Side chain replacements in an antibody Fv against ribonuclease H

Our target is ribonuclease H: MSDSVEIYTDGACKGNPGPGGWGVLMVFKGVEKELWGGERETTNNRMELMAAIEGLKALKRECEVVLTTDSQYVMKGINEWMVNWKKRGWKTAAKEPVKNADLWMALDEQVNRHKVTWKWVRGHIGHPGNERADQLANRGVDEVRAQR

Our starting Fv, with each chain numbered sequentially, is: VH: EVQLLESGGGLVQPGGSLRLSCAASGFKFGSYDMSWVRQAPGKGLEWVSSIYTRSDTTYYADSVKGRFTISRDNSKNTLYLQMNSLRAEDTAVYYCAREAYYKRYPHIGFDVWGQGTTVTVSS VL: QAVLTQPASLSASPGASASLTCTLRSGDFDFVFSIYWYQQKPGSPPQYLLRYESDSDKQQGSGVPSRFSGSKDASANAGILLISGLQSEDEADYYCMIKAVSLRVFGGGTKLTVL

Predicted starting complex, target first:
């Protein structure tokens, strides 16, 4: 437990599609790192995936990770859907292309590089890590809506 | 010009209270996390408290928990520190500091500091 | 709980280099995290100097001369502030800082004297 990296992720989007952001809080042995980014035209589900991907990508070596998200979409993909998508070449049971397959493949690559334990929390109920990740995601949205 | 200006310091007896204010100007105050950092005479920097942009998440150093309350009023661009049950070891210069964000990357640290306000707790 | 240790003082000659260390008692600077550096002159508030995480992930503070740079020594679990071409105005206190979950942690500070 003392050697696990804690990662908290969140995605945000104004519209569907619309300007979006992703946020990450990483914690290791009481030391933290914050990441965030944005896209002008995206969806909330894509930003939730992006947060998980970028959190894992920021690790500089193979790690044990406890990754916390409030996204049921991400959790269902990890726990239920990806096994069959991978067997079917990233197609659904109805043989349609998997939505967001590009991000799911990127996430799968990262999950295979690390030992990841996934945790789900209900958003906005007082988890400090989740609340910080939400703030970072919204900063990502603000950045892409403003010219720099 | 980005500026932070602290006020409200002074001389107080142990057990007393003071309220510090930090007036912010030249930036979008509500978009930044804010902190108080103190420095006792001849000593190093000690982080005291932080508050998130949305004012519903606050953190405190163990040495001040239960005695100090950080707050902000984004409509007035002002950060506050309510200090109760003051002790001699709370004697310090109190700085207001802004936590900066760098595009696509984590904080760049406390990039803007005020000039500080002095609190003296005389036993 | 993370603890940062800095030597209390350091002296160096004008024109030389000073290497200021900041040792993390627990955790791993090289693994995940940034170290932040601040300069403080007598009677003034601290000023942000720079952040260092890696050679590809670092940031210089606004107006901070390039002779200030950061690095890490993984074998010592330490961050390093290098000041080259020392000038008399570099005489100051220097603090390192890291962010913890709900805390910000400063080192004890190093007084740099330029003789």

Every structure we discuss is a computed model, and every binding outcome is a prediction rather than a measurement.

We begin with serine in place of VH Tyr52, serine in place of VL Asp28 and leucine in place of VL Ala100. The tyrosine rests against target Arg132 and Gln135, while the other two only graze the target. Predicted binding under these replacements is impaired, so the starting design remains the current lead. No reliable pose emerges; losing the ring may matter, but we can't separate the three changes.

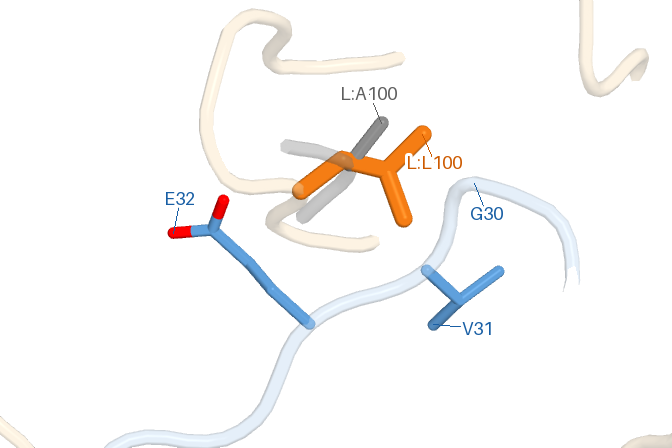
Leucine (orange) in place of VL Ala100 (gray), overlaid on the earlier pose, with target Gly30, Val31 and Glu32 in blue. Here and below, any dashes link polar atoms that lie close in one sampled model; a bond that most other predictions lack is treated as absent in the text.

Next come serine in place of VH Arg104, tyrosine in place of VL Phe31 and arginine in place of VL Asp57. On the target, the old arginine brushes Trp36, the phenylalanine lies against Val5, Phe28 and Arg61, and the aspartate pairs with Lys33. In this variant, modelled recognition is poorer than in the current lead. Its placement is uncertain, though arginine might repel that lysine, and an added hydroxyl might suit a partly greasy patch badly.

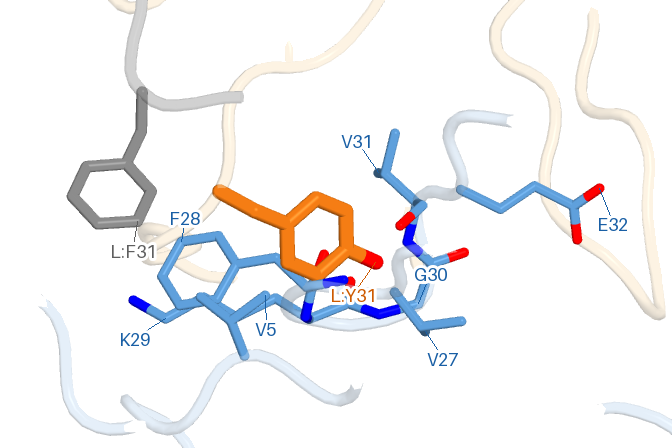
Tyrosine in place of VL Phe31, overlaid on the earlier pose, near target Val5, Val27 and Phe28.

Now take arginine in place of VH Asp33, serine in place of VH His107 and serine in place of VL Lys99. The aspartate forms salt bridges with target Arg132 and Arg139, the histidine hydrogen-bonds to target Glu34, and the lysine pairs with target Glu32 and Glu34. When evaluated, this set hurts predicted binding. We get no trustworthy pose, but giving up so much charge complementarity is a plausible cause.

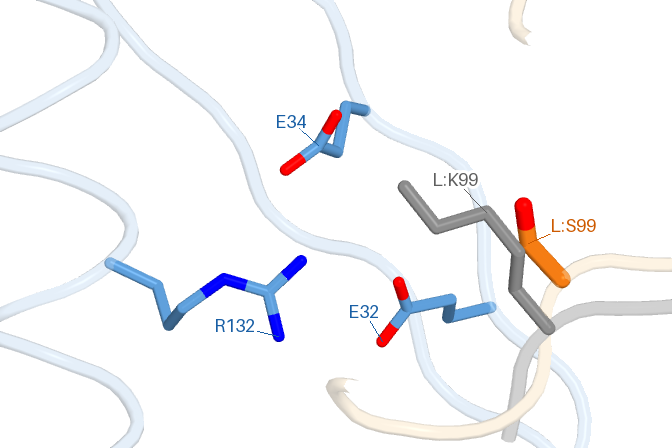
Serine in place of VL Lys99, with target Glu32, Glu34 and Arg132.

Let's talk about isoleucine in place of VH Asp33 alone, changing just the partner of those two target arginines. It is predicted to hurt binding, and the complex can't be modelled with confidence. Here we can blame one position, probably because a hydrocarbon side chain can't offset the arginines' positive charge as a carboxylate does.

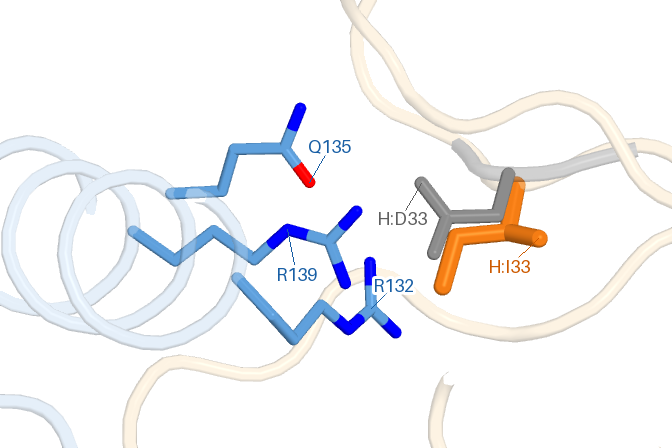
Isoleucine in place of VH Asp33, overlaid on the earlier pose, with target Arg132, Gln135 and Arg139.

Staying in VH, we have glutamine in place of Tyr52, aspartate in place of Thr53 and arginine in place of Pro106. The tyrosine covers target Arg132 and Gln135, the threonine skims target Gln135 and Arg139, and the proline lies along target Lys33 to Leu35. Once these changes are made, the binder is expected to bind more loosely. Lacking a dependable pose, we can only suspect that flexible side chains substitute poorly for two rigid rings.

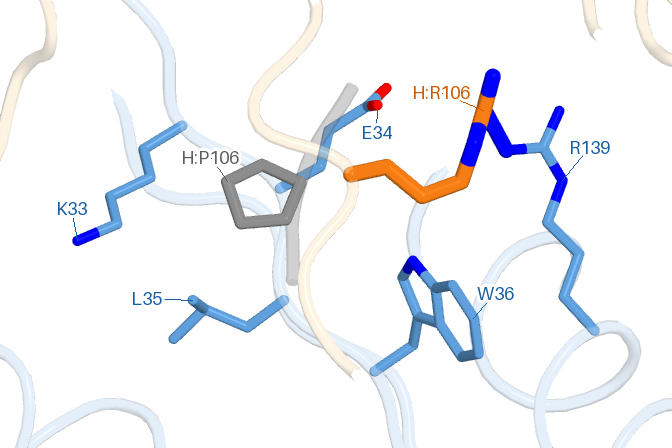
Arginine in place of VH Pro106, with target Lys33 to Trp36 and Arg139.

Also in VH, consider proline in place of Arg54, arginine in place of Tyr102 and histidine in place of Arg104. The first position forms a salt bridge with target Asp134, and the others just reach target Trp36. For this variant, we'd expect weaker binding than the current lead's. The geometry is unresolved, but proline removes a paired charge and may also distort the loop.

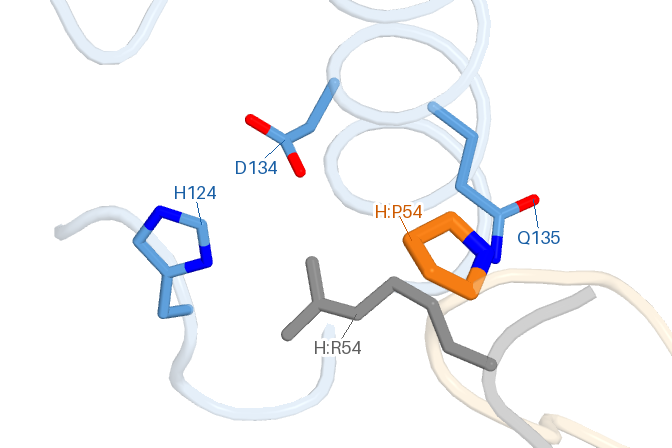
Proline in place of VH Arg54, overlaid on the earlier pose, with target His124, Asp134 and Gln135.

Our next variant has threonine in place of VH His107, valine in place of VL Phe29 and serine in place of VL Val101. The histidine hydrogen-bonds to target Glu34, the phenylalanine has no stable target partner, and the old valine touches target Val27 and makes a backbone hydrogen bond with target Gly30. Computed binding under these replacements is improved, and this becomes the current lead.

The threonine merely grazes target Trp36, the serine grazes target Gly30 and Glu32, and the new valine has no stable contact. VH Asp33 and Tyr52 even lose their hold on target Arg132. The contacts don't explain this gain.

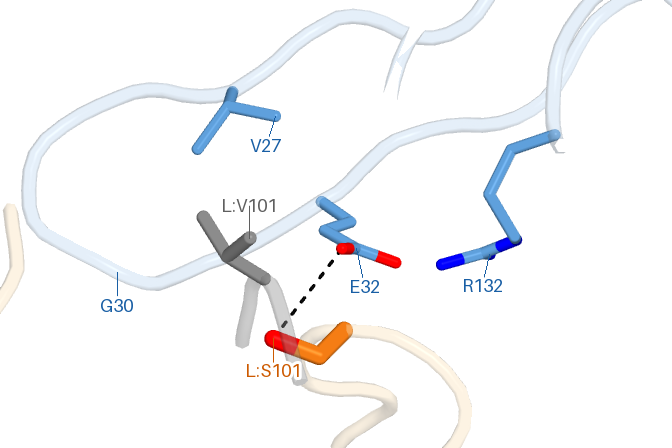
Serine in place of VL Val101, with target Val27, Gly30, Glu32 and Arg132.

On that background come serine in place of VH Lys103, tyrosine in place of VL Phe33 and phenylalanine in place of VL Ser102. The lysine skims target Glu143, the old phenylalanine leans on target Val31, and the old serine brushes target Glu32 and Arg132. In this variant, predicted recognition is far poorer than in the current lead. Added bulk could crowd the interface, but without a reliable pose the cause stays open.

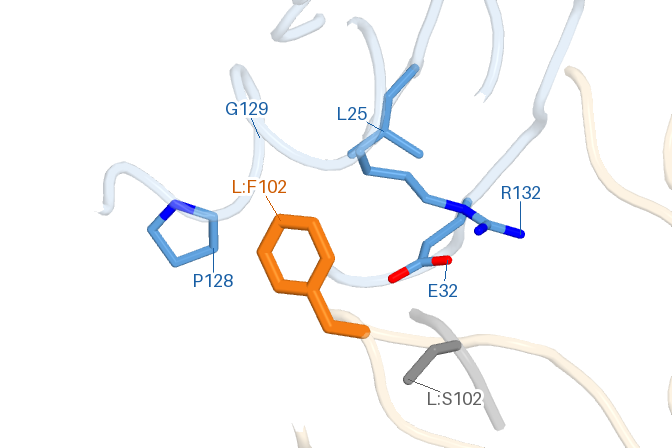
Phenylalanine in place of VL Ser102, with target Leu25, Glu32, Pro128, Gly129 and Arg132.

Then we have tyrosine in place of VH Asp33, histidine in place of VH Lys103 and glutamine in place of VL Val32. The aspartate still pairs with target Arg139, the lysine lightly touches target Glu143, and the valine sits against target Met26. On evaluation, the combination badly hurts modelled binding. No clear pose is found, although losing the aspartate's charge is again a reasonable suspect.

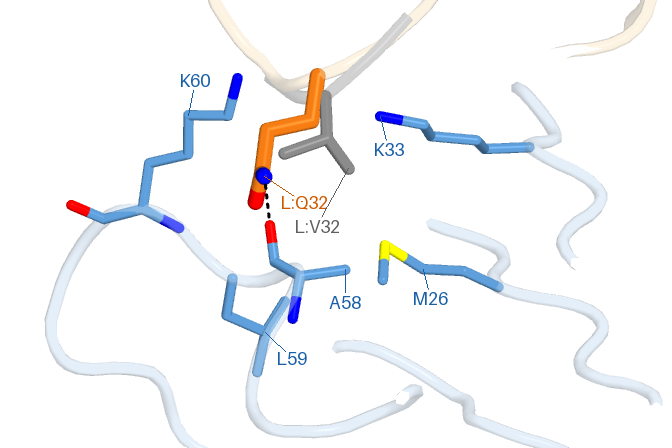
Glutamine in place of VL Val32, with target Met26, Lys33 and Lys60.

Let's talk about serine in place of VH Tyr105, aspartate in place of VL Val32 and tyrosine in place of VL Ser102. The outgoing residues respectively graze target Trp36, rest on target Met26, and brush target Glu32 and Arg132. Together the replacements greatly help predicted binding, and all three pass into the current lead.

The pose shifts. VL Asp32 forms a salt bridge with target Lys60 and a backbone hydrogen bond with target Lys33. VL Tyr102 settles against target Leu25, Pro128 and Gly129, with a backbone hydrogen bond to target Glu32. VH Ser105 remains peripheral, while VH Asp33 and Tyr52 regain target Arg132. The new charge pair and ring packing probably both contribute, even though VL Glu53 gives up its own bridge to target Lys60.

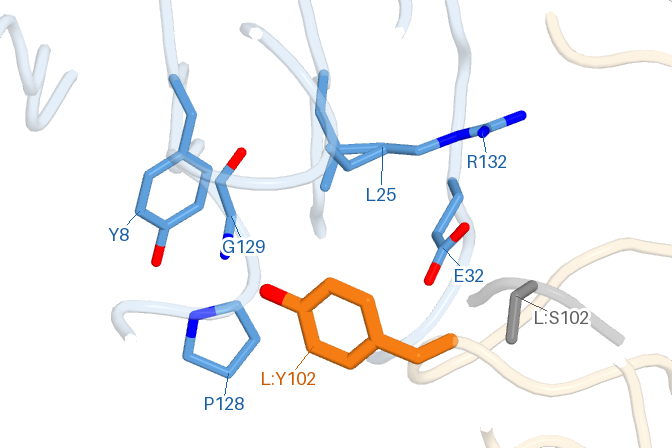
Tyrosine in place of VL Ser102, with target Leu25, Glu32, Pro128 and Gly129.

Now come serine in place of VH Thr57, glycine in place of VH Pro106 and glycine in place of VL Tyr102. The threonine hydrogen-bonds to target Gln135, the proline no longer has a steady contact, and the tyrosine covers the patch we just met. Once these are in, the binder is predicted to bind far more loosely.

The serine keeps its hydrogen bond, VL Gly102 keeps the backbone bond, and VH Gly106 adds one to target Glu34. What disappears includes the ring's packing, which suggests that it matters, although two glycines may also make the loops too flexible.

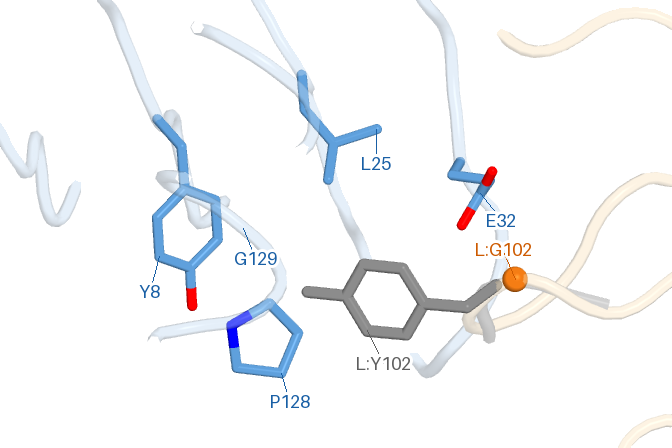
Glycine in place of VL Tyr102, with target Leu25, Glu32, Pro128 and Gly129.

Within VL, take glutamine in place of Ser26, glutamate in place of Val29 and asparagine in place of Lys99. The serine skims target Lys29 and Val31, the valine now nestles against target Phe28 and Val31, and the lysine pairs with target Glu34 while bonding backbone to backbone with target Glu32. Here we'd expect much weaker binding than the current lead's. The pose is uncertain, but placing charge against hydrophobic residues and removing a salt bridge could both be costly.

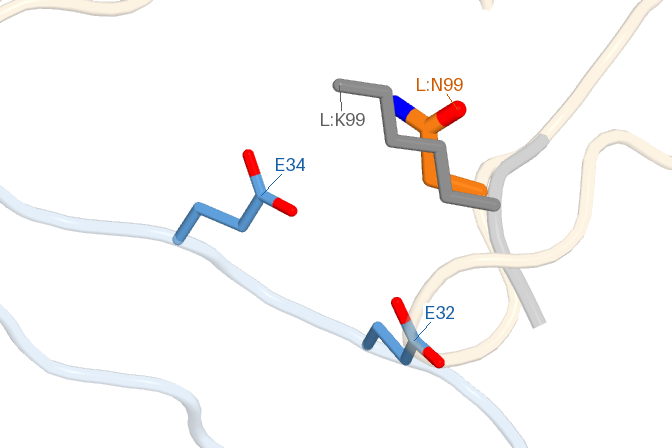
Asparagine in place of VL Lys99, overlaid on the earlier pose, with target Glu32 and Glu34.

Next are phenylalanine in place of VH Tyr101, asparagine in place of VL Asp28 and proline in place of VL Phe33. The tyrosine lies against target Trp36 and Arg139, the aspartate pairs with target Arg61 and has a backbone hydrogen bond to target Lys29, and the old phenylalanine touches target Val31. Modelled binding under these replacements is severely impaired.

Both new rings keep their predecessors' partners, whereas the asparagine loses the salt bridge and the hydrogen bond. That points toward the missing charge, without clearing the other replacements.

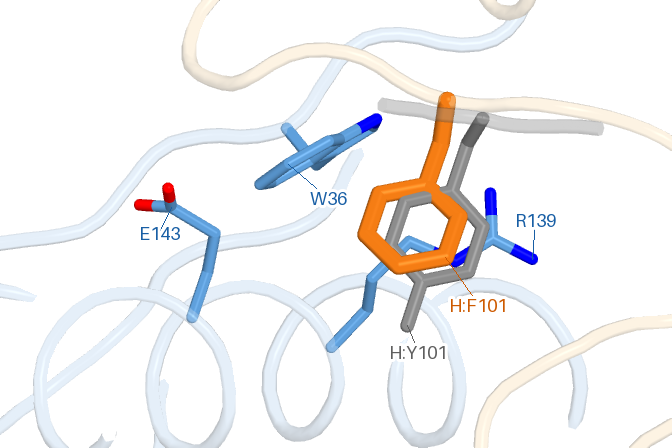
Phenylalanine in place of VH Tyr101, with target Trp36, Arg139 and Glu143.

Consider proline in place of VH Tyr59, lysine in place of VH Tyr101 and lysine in place of VL Asp32. The first tyrosine grazes target Pro128, the second meets target Trp36 and Arg139, and the aspartate pairs with target Lys60. In this variant, computed recognition is far poorer than in the current lead. There is no convincing pose, but both lysines would face positive target residues, so repulsion is plausible.

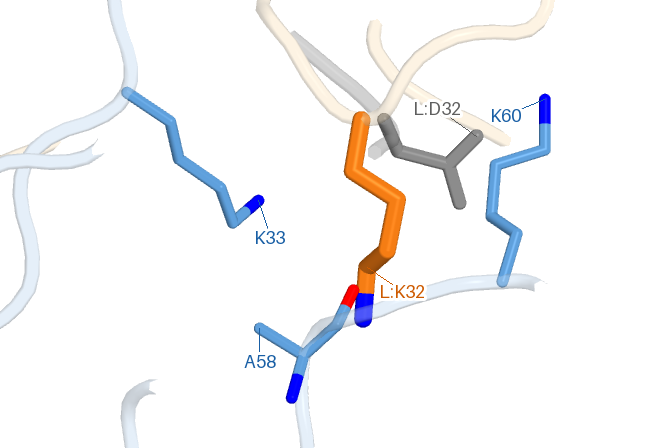
Lysine in place of VL Asp32, overlaid on the earlier pose, with target Lys33, Ala58 and Lys60.

Here is a single replacement, tyrosine in place of VL Phe33, whose ring leans on target Val31. When evaluated, it neither helps nor hurts predicted binding appreciably, and the current lead keeps phenylalanine. Tyrosine makes the same contact, so the hydroxyl seems tolerated, though some polar VH contacts drop away.

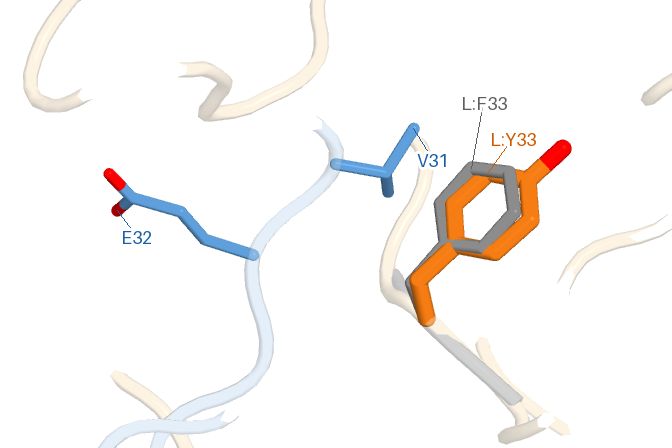
Tyrosine in place of VL Phe33, with target Val31 and Glu32.

Let's talk about valine in place of VH Tyr52, leucine in place of VL Asp28 and valine in place of VL Phe31. The tyrosine covers target Arg132 and Gln135, the aspartate holds target Lys29 and Arg61, and the phenylalanine is tucked among target Val5, Met26 to Phe28, and Val31 to Lys33. This set is predicted to hurt binding greatly, and it yields no reliable pose. Valines probably can't fill the space of those rings, and leucine can't form a salt bridge.

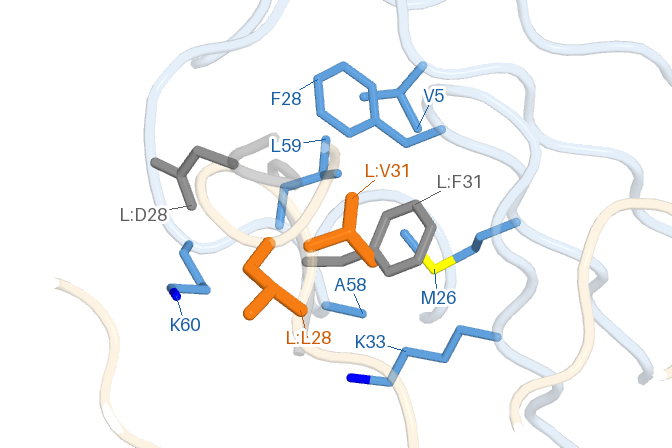
Valine in place of VL Phe31 and leucine in place of VL Asp28, with target Val5, Met26, Phe28, Lys33 and Lys60.

Now take arginine in place of VL Leu103, which only brushes target Glu32. Once this replacement is made, the binder is expected to bind more tightly, and the variant becomes the current lead. The arginine also just brushes that glutamate. Elsewhere, VL Asp30 gains contact with target Val5, and VL Asp32 loses its packing against target Lys60 but keeps the salt bridge. Longer-range attraction to the glutamate is possible, but the contacts offer no clear explanation.

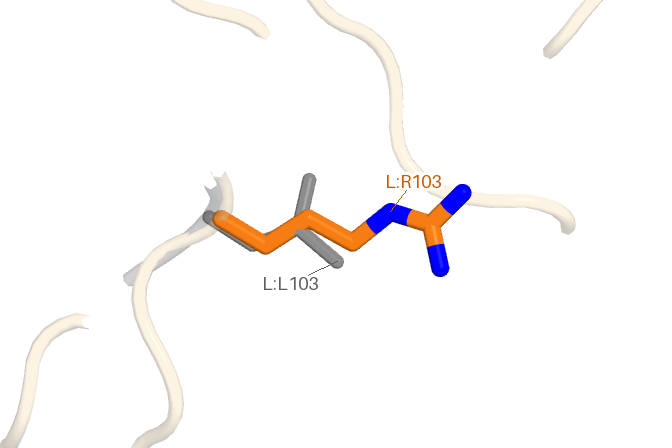
Arginine in place of VL Leu103, with no target residue close enough to draw.

That is our best design overall, with a confidently modelled interface and far better predicted binding than the start. It carries VH Ser105 and Thr107, and VL Val29, Asp32, Ser101, Tyr102 and Arg103.

Its sequence is: VH: EVQLLESGGGLVQPGGSLRLSCAASGFKFGSYDMSWVRQAPGKGLEWVSSIYTRSDTTYYADSVKGRFTISRDNSKNTLYLQMNSLRAEDTAVYYCAREAYYKRSPTIGFDVWGQGTTVTVSS VL: QAVLTQPASLSASPGASASLTCTLRSGDVDFDFSIYWYQQKPGSPPQYLLRYESDSDKQQGSGVPSRFSGSKDASANAGILLISGLQSEDEADYYCMIKASYRRVFGGGTKLTVL

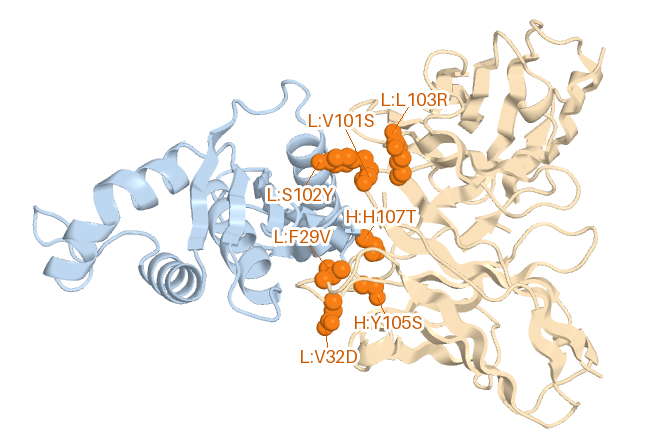
The whole final complex, with the target pale blue, the binder pale orange and side chains that differ from the start as orange spheres.

So what does this target want? The predictions favor acidic side chains facing its basic ones: VH Asp33 at target Arg132 and Arg139, VL Asp28 and Asp30 at target Arg61, and VL Asp32 at target Lys60. Near target Glu32 and Glu34 the preference reverses, toward VL Lys99 and Arg103. Of these, only VH Asp33 and VL Arg103 are supported by single replacements.

They also appear to favor aromatic rings on the broad contact patches: VL Phe31 against the target strands around Met26, VL Tyr102 on target Leu25 and Pro128, VH Tyr52 on target Arg132 and Gln135, and VH Tyr101 on target Trp36 and Arg139. A ring is no guarantee, since the variant with phenylalanine at VL position 102 fares badly, so the hydroxyl or the accompanying changes may matter. Near target Val31, hydrophobic VL Val29 seems suitable, and VL position 33 accepts phenylalanine or tyrosine.

The predictions argue against neutralizing or reversing those paired charges, shrinking the well-packed rings, or putting a charge at VL position 29, bearing in mind that most of that evidence comes from replacements made together.